# Tuning a nanobody against elongation factor 1-beta

The starting design is a 116-residue nanobody modelled against several strands and neighbouring loops of its target, elongation factor 1-beta from Candidatus Marsarchaeota. Every structure and change in binding described here is computed, and none has been confirmed by measurement.

Target sequence: MAKGKVVVVAKIYPKDINTDRNMILQLLSLKLNGIAEIKKVEEEPIAFGLVALKLHMVLPEDTEGGTDVIENAASSIELISNVEITHVYRL

Starting nanobody: QLQLVESGGGLVQAGGSLRLSCTASGSTVAMGWFRQGPGKEREFVAAILVNLDLIYYADSVKGRFTISRDNAKNTLYLQMNSLKSEDTAVYYCAASSARGPSVRVWGKGTRVTVSS

Structure prediction before any mutation:
Amino acid sequence: MAKGKVVVVAKIYPKDINTDRNMILQLLSLKLNGIAEIKKVEEEPIAFGLVALKLHMVLPEDTEGGTDVIENAASSIELISNVEITHVYRL
Amino acid sequence: QLQLVESGGGLVQAGGSLRLSCTASGSTVAMGWFRQGPGKEREFVAAILVNLDLIYYADSVKGRFTISRDNAKNTLYLQMNSLKSEDTAVYYCAASSARGPSVRVWGKGTRVTVSS
């Protein structure tokens, strides 16, 4: 039986307005290697020059802890102030 | 439309404190403070993302200024401590509404003068 996949959409809020978002993406990609695949990256202006990263990630639906793996990876990155899971849906 | 009314500006000696207020007439997604010193461009001071309570400061004011909000009064505050002459400026309240992040509304400003 084929293994199911989920898409997790998350907003990543930088620590400061001038935080290097490309560095955030690089560090997240390393932390998520072998866990989740980043399929789409968007930049979303929030307010006053602050820009969040909007990530669409694919991971197995049977992943232990579900979206916690994404939240835990982000929490280990000093450049990130907040992570918001906005959508989760099956493929 | 959304309107912002600032108050609390004045003359203060270096090392002193002032508290600025800004009351919004409607819903906001983010609120913040900017300032424009003599002969300078308007610069970011501090902001809060209302729903997330995420707070951001310019490096020049970290540790001296504190932004806060009273949700019941729809009022943004800026507590300014350890004031320096470099803080002399017109301080502007700004807000973004749910219409979009690029839609920014400004108050008329309140003058802060820090004397030595």

Numbering runs sequentially along each chain, without an antibody scheme.

The target's loop residue F48 sits among the binder's A30, F34, A47, A94 and R104. Binder residues L49, L52 and L54 gather around the target's Y13, while binder F44 rests on target I17, and binder P101 on target P45 and I46. The binder's Y56 lies along target K15, D16 and L50, hydrogen bonding to S81 and the backbone of P14. A salt bridge joins binder K62 to target D16.

Each variant mutates the best binder so far, the incumbent, and is compared with it.

## 1. V29E

After V29E, the binder is predicted to hold the target about as tightly as the incumbent does. Neither valine nor glutamate makes a lasting target contact here, which may be why the new charge is tolerated. Elsewhere, the target's F48 gains binder F44 as a neighbour and loses R104. The starting design stays.

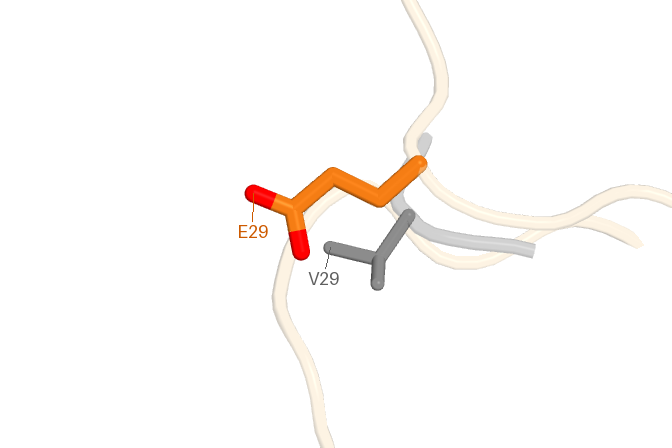
V29E, with the old side chain gray and the new one orange; target residues, blue in other close-ups, are too distant to be drawn. Throughout, dashed lines are the polar contacts of just the one model drawn; only those that persist from model to model count as bonds in the text.

## 2. L52G

This variant carries L52G and is predicted to bind far worse than the incumbent. Leucine lies against the target's Y13; with glycine, the binder has no reliable modelled position. Removing the side chain probably uncovers part of that aromatic ring and may also loosen the binder's loop.

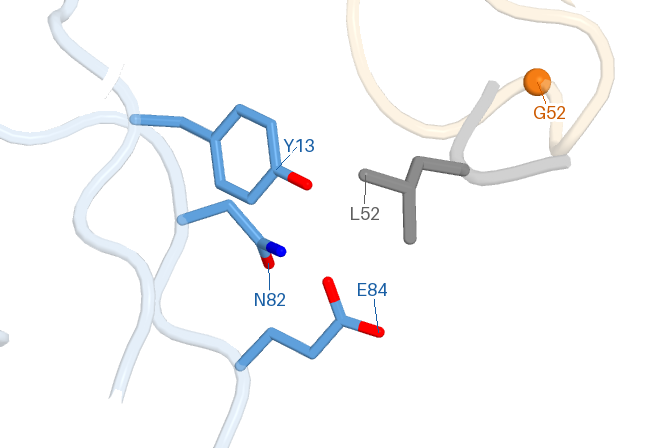
L52G laid onto the earlier design's pose, with target Y13, N82 and E84.

## 3. A30M + A95M + P101M

For predicted binding, A30M + A95M + P101M is strongly detrimental. In the incumbent, A30 touches the target's F48, A95 grazes it, and P101 rests on target P45 and I46. The variant cannot be placed with confidence. The long methionines may overcrowd this region, though the loss cannot be pinned on any one of them.

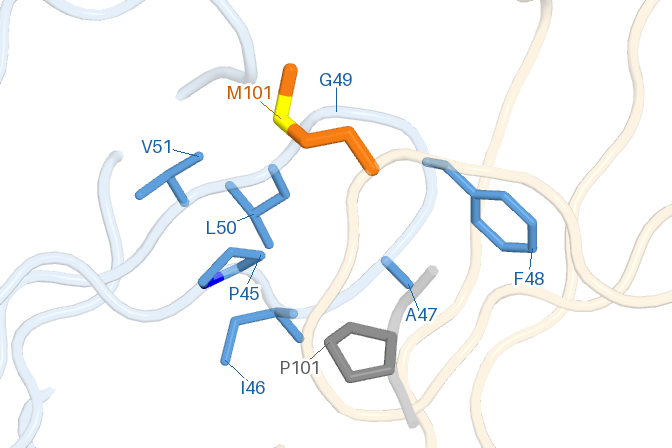
P101M laid onto the earlier design's pose, with the target stretch from P45 to V51.

## 4. L49M + L52H + R104Y

After L49M + L52H + R104Y, the modelled grip is looser than the incumbent's. Both leucines originally meet the target's Y13, with L49 also reaching target I46 and L50, while R104 flanks target F48. The new contacts are uncertain. A more flexible methionine, a more polar histidine or a stiffer tyrosine could each disturb the fit.

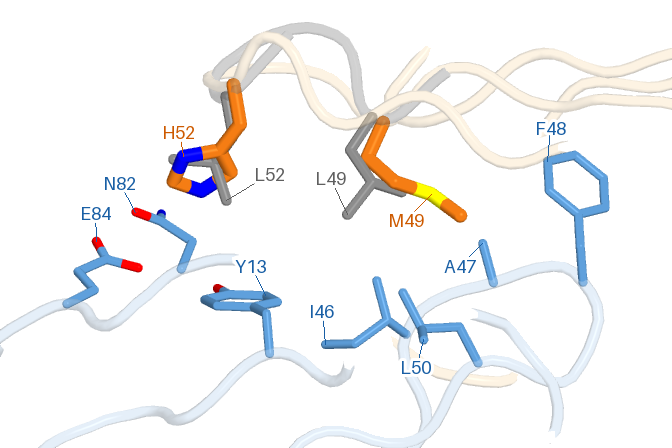
L49M and L52H, with target residues including Y13, I46, F48 and L50.

## 5. L52F

Carrying L52F, the binder underperforms the incumbent in predicted binding. Phenylalanine keeps leucine's contact with the target's Y13 and also reaches target E84. Touching more of the target is not automatically useful: a nonpolar ring offers little to a carboxylate and may partly shield it from water. Leucine stays.

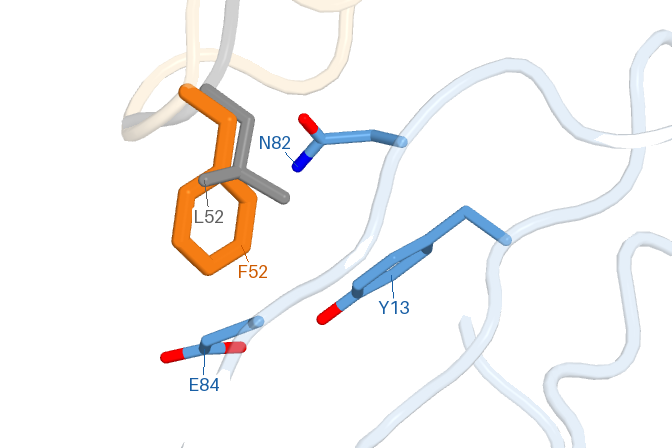
L52F beside target Y13, N82 and E84.

## 6. Y56R

Y56R is computed to be highly detrimental to binding. Tyrosine combines packing along the target's K15, D16 and L50 with hydrogen bonds to target P14 and S81. Arginine might look like a partner for the acidic D16, but no dependable complex emerges. Its flexible, charged chain probably cannot reproduce the tyrosine's fit.

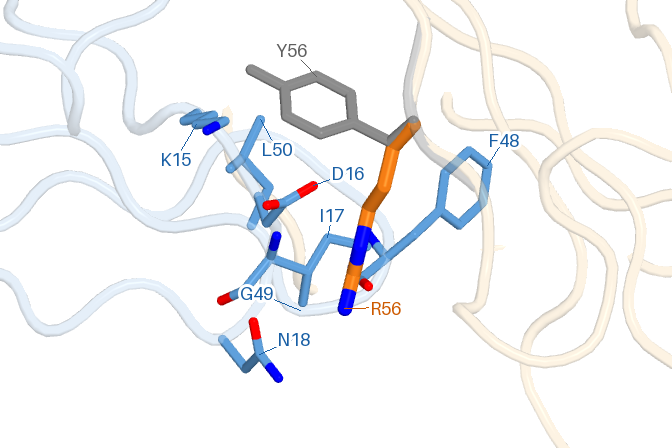
Y56R laid onto the earlier design's pose, with target residues including K15, D16, I17 and L50.

## 7. A30E

With A30E, the binder is expected to hold on far more loosely than the incumbent. The small alanine lines the space occupied by the target's F48, and the glutamate variant has no clear docking position. A likely reason is that it brings both bulk and a poorly hydrated charge against a hydrophobic ring.

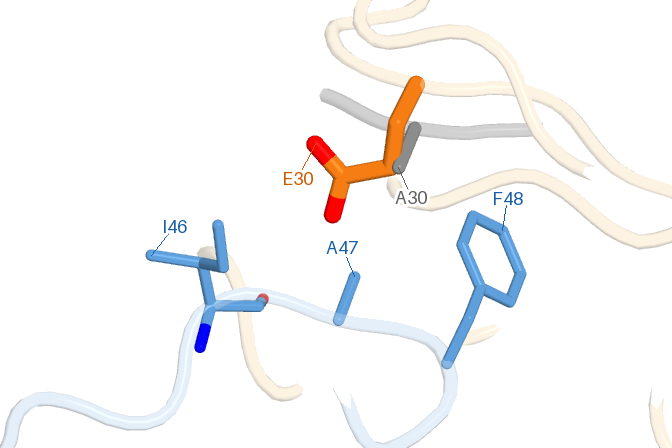
A30E beside target I46, A47 and F48.

## 8. L49S

Here the binder carries L49S and falls far short of the incumbent in computed binding. Leucine spans the target's Y13, I46 and L50, whereas the serine variant's placement is unresolved. Short, polar serine would presumably leave a gap over this hydrophobic patch.

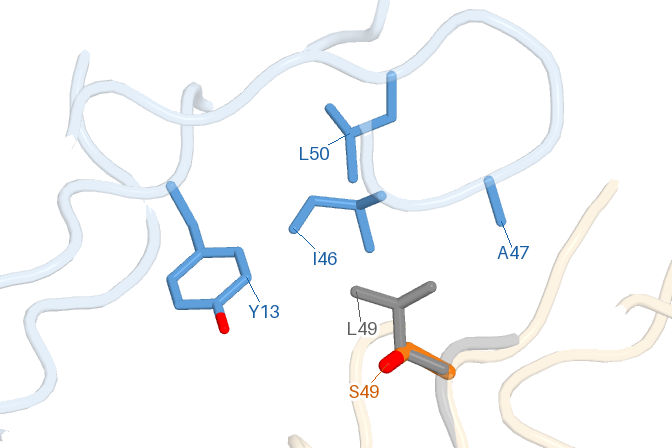
L49S laid onto the earlier design's pose, with target Y13, I46, A47 and L50.

## 9. Y56V

For modelled binding, Y56V is very damaging. No trustworthy arrangement is found for the variant. Valine is hydrophobic, but it lacks the tyrosine's reach along the target's K15 and D16, and its side chain cannot hydrogen bond to target P14 or S81. Hydrophobicity alone seems insufficient here.

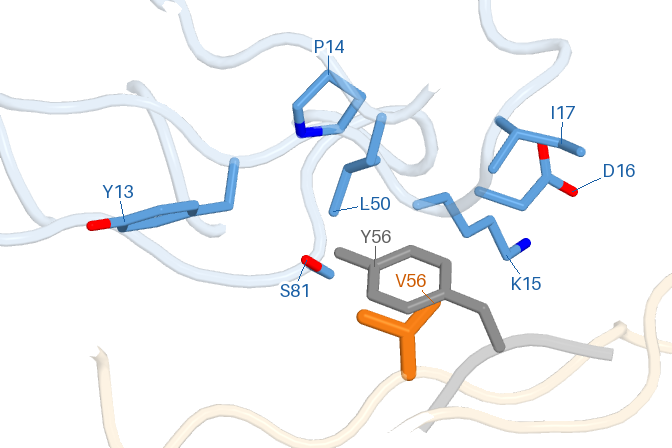
Y56V with target residues including P14, K15, D16 and S81.

## 10. Y56S

After Y56S, the predicted hold is much weaker than the incumbent's, and the new contacts cannot be assigned. Serine keeps a hydroxyl but carries it close to the backbone. Tyrosine's ring probably matters both for covering the target's loop and for carrying its hydroxyl out toward target P14 and S81.

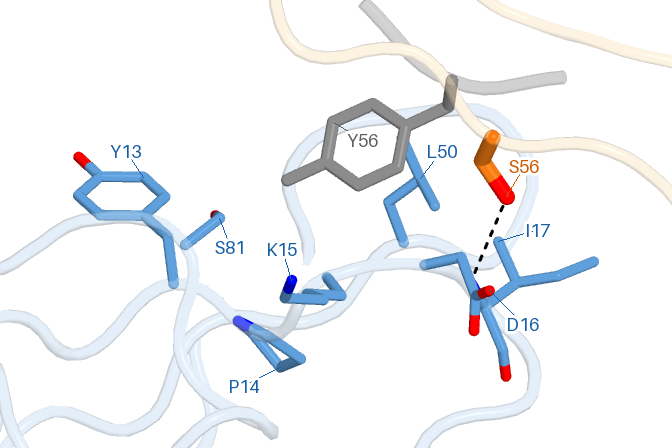
Y56S with the target stretch from Y13 to I17, plus L50 and S81.

## 11. N51R

This variant carries N51R and is predicted to outperform the incumbent in binding. Asparagine has no consistent partner on the target, while the longer, positive arginine forms a salt bridge with target E84. That pairing plausibly explains the gain, since it adds an interaction while leaving the neighbouring leucines in place.

The target's F48 also gains a backbone-to-backbone hydrogen bond with binder P101 and exchanges binder R104 for V103 as a packing partner. The N51R variant becomes the incumbent.

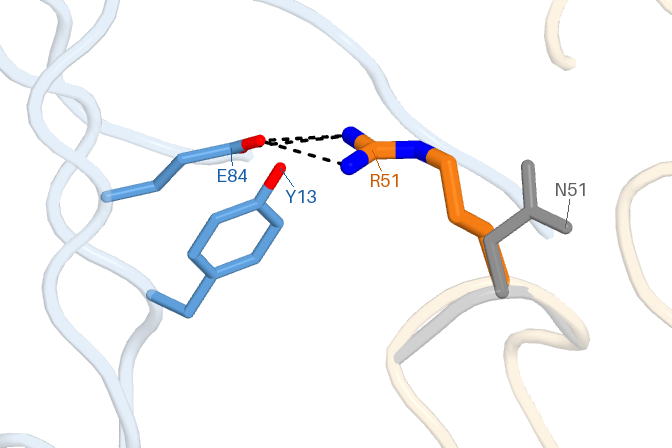
N51R beside target Y13 and E84.

## 12. L49F + Y56F + S96M

For predicted binding, L49F + Y56F + S96M is severely detrimental. The incumbent's L49 fits against target Y13, I46 and L50, its Y56 hydrogen bonds to target P14 and S81, and its S96 skims target A47 and F48. The variant yields no convincing complex. Crowding at position 49 and the missing hydroxyl at 56 are both plausible causes, but neither can be separated from the effect of the methionine.

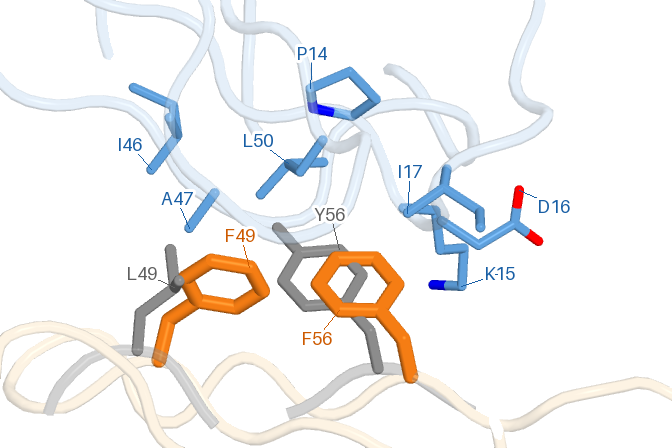
Y56F and L49F, with target residues including P14, D16, I46 and L50.

## 13. L54Y

After L54Y, the binder is modelled as holding on far more loosely than the incumbent. Leucine nestles against the target's Y13 and N82; with tyrosine, the binding geometry becomes uncertain. The longer, rigid ring may simply not fit against these strands.

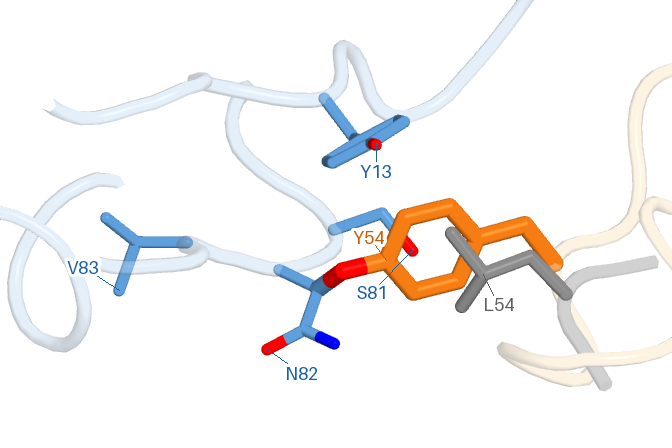
L54Y beside target Y13, S81, N82 and V83.

## 14. S96E

Carrying S96E, the binder roughly matches the incumbent in predicted binding. Where serine only brushes the target's A47 and F48, glutamate packs against both and hydrogen bonds to the F48 backbone.

Binder R104 also returns to that ring, but V103 leaves it, and binder P101 loses its contact with target P45 and its hydrogen bond to F48. The gains and losses may cancel, and the incumbent stays.

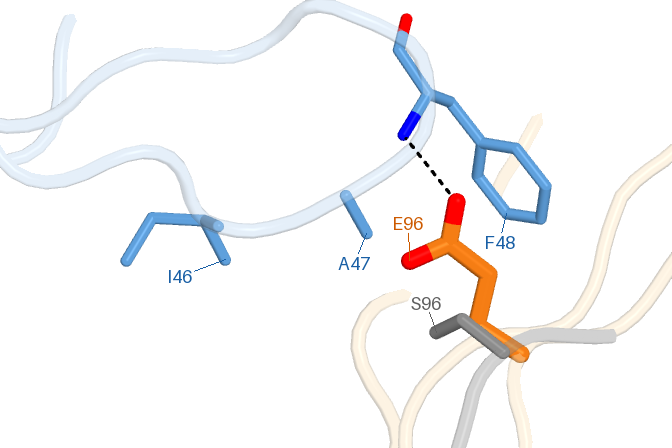
S96E beside target I46, A47 and F48.

## 15. L54T

L54T is predicted to be strongly detrimental to binding. Leucine's packing on the target's Y13 and N82 gives way to faint contact with target S81 and N82, and binder P101 loses its backbone hydrogen bond to target F48. With both the smaller threonine and the larger tyrosine faring badly, this site appears to need leucine's size and nonpolar shape.

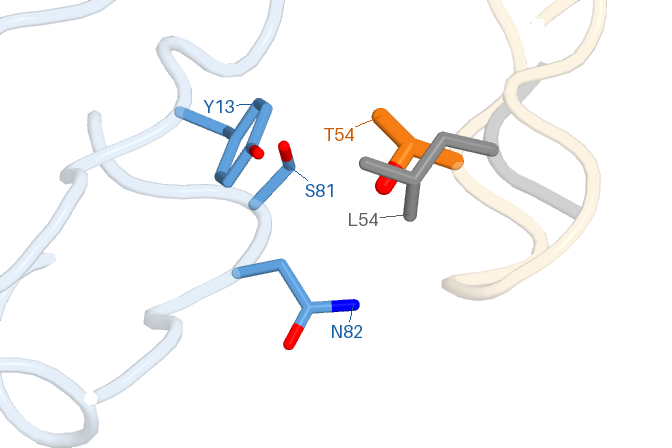
L54T beside target Y13, S81 and N82.

## 16. V29E + M31F + S96E

After V29E + M31F + S96E, the binder is expected to hold the target more tightly than the incumbent does. Position 29 still has no stable target contact, and phenylalanine at 31, like methionine, only grazes the target's F48. Binder E96 again packs on target A47 and F48 and bonds to the F48 backbone, with the same shifts at binder P101, V103 and R104 as in variant 14.

V29E and S96E each looked neutral alone, so the gain may come from M31F or from the combination; the contacts do not settle it. All three mutations are carried forward.

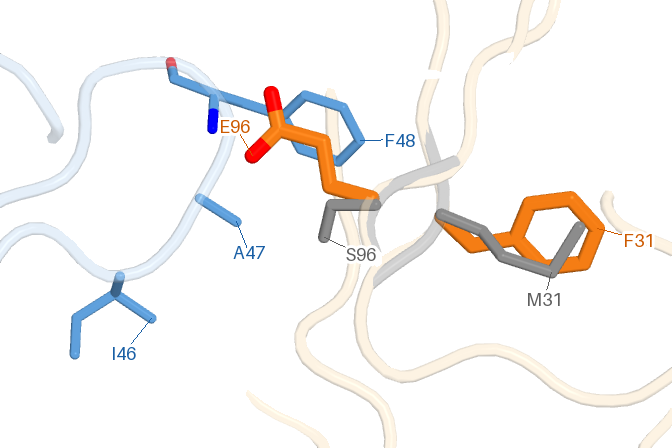
S96E and M31F, with target I46, A47 and F48.

## 17. F31M + A98L + G100R

This variant carries F31M + A98L + G100R and is about level with the incumbent in computed binding. Position 31 stays at the fringe of the target's F48. Positions 98 and 100 previously had no regular partners; now L98 lies on target I46 and R100 just reaches target P45. Binder R51 also no longer sits close to the like-charged target K11.

These apparent benefits may be small, or offset by giving up F31. The mutations are not kept.

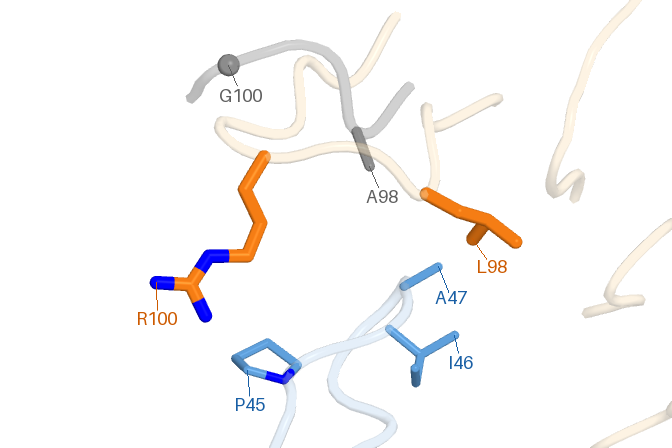
G100R and A98L, with target P45, I46 and A47.

## 18. A47Y

For modelled binding, A47Y is highly detrimental. The binder's alanine touches the target's F48. Tyrosine keeps that contact, reaches target I17 and hydrogen bonds to the backbone of the target's own A47. The added contacts do not explain the loss, though a large ring may compromise the way F48 sits against the binder.

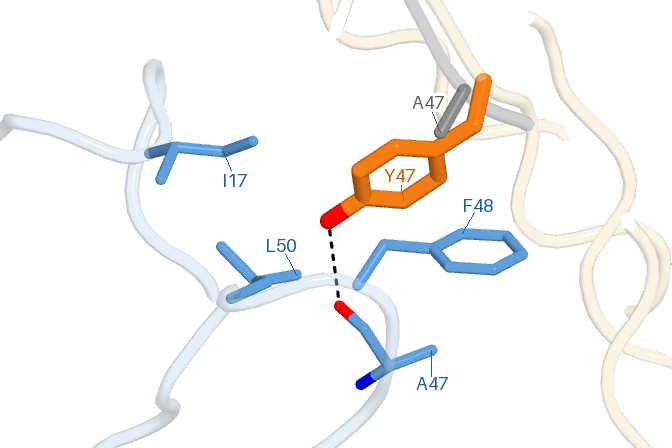
Binder mutation A47Y among target I17, A47, F48 and L50.

## 19. I55T

After I55T, the predicted hold on the target is tighter than the incumbent's. Neither isoleucine nor threonine touches the target consistently, so direct contacts offer no explanation. The position lies between the binder's L54 and Y56, and an indirect effect on their placement is possible. I55T is kept.

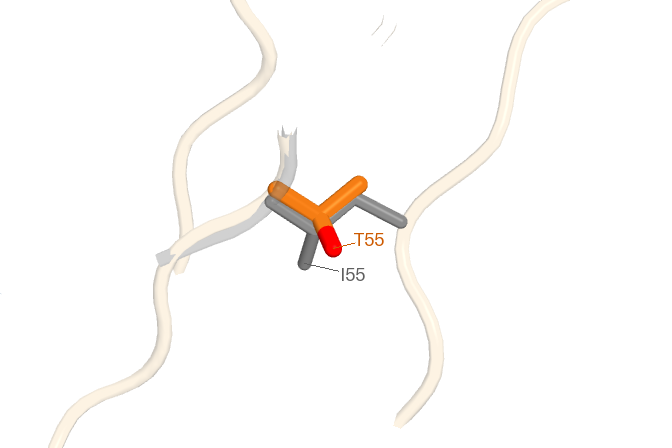
I55T, with no target residue near enough to be drawn.

## The final design

The best design overall is variant 19, which carries V29E + M31F + N51R + I55T + S96E relative to the start. It is predicted to bind far better than the starting design, and its interface is modelled with confidence.

Final nanobody: QLQLVESGGGLVQAGGSLRLSCTASGSTEAFGWFRQGPGKEREFVAAILVRLDLTYYADSVKGRFTISRDNAKNTLYLQMNSLKSEDTAVYYCAAESARGPSVRVWGKGTRVTVSS

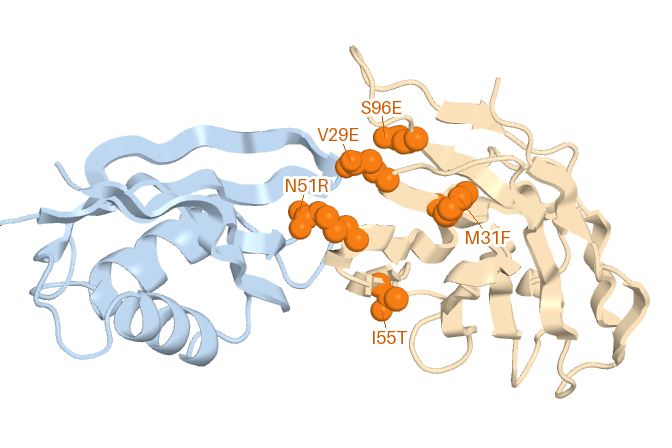
The whole final complex, with the target pale blue, the binder pale orange and side chains that differ from the start as orange spheres.

## What this target wants from a binder

The predictions favor a snug, mostly hydrophobic seat for the target's F48, formed by binder A30, F34, A47 and A94 and bordered by E96 and R104. Small side chains are preferred at 30 and 47, where glutamate and tyrosine, respectively, carry large predicted penalties.

Around the target's Y13, they favor leucine at binder positions 49, 52 and 54. At binder position 56, they favor tyrosine, whose ring can pack along the target's K15 to I17 loop while it hydrogen bonds to target P14 and S81. Arginine, valine and serine are all poor substitutes.

Charge appears to suit places where it has a partner, as binder R51 does in target E84 and binder K62 in target D16. The binder's E29, F31 and E96 are favored as a group, and T55 helps for reasons the contacts leave open.

The changes to avoid, on these predictions, are crowding the seat for F48, shrinking or enlarging the leucines around Y13, and replacing the binder's Y56. Extra contacts alone are a poor reason to keep a mutation.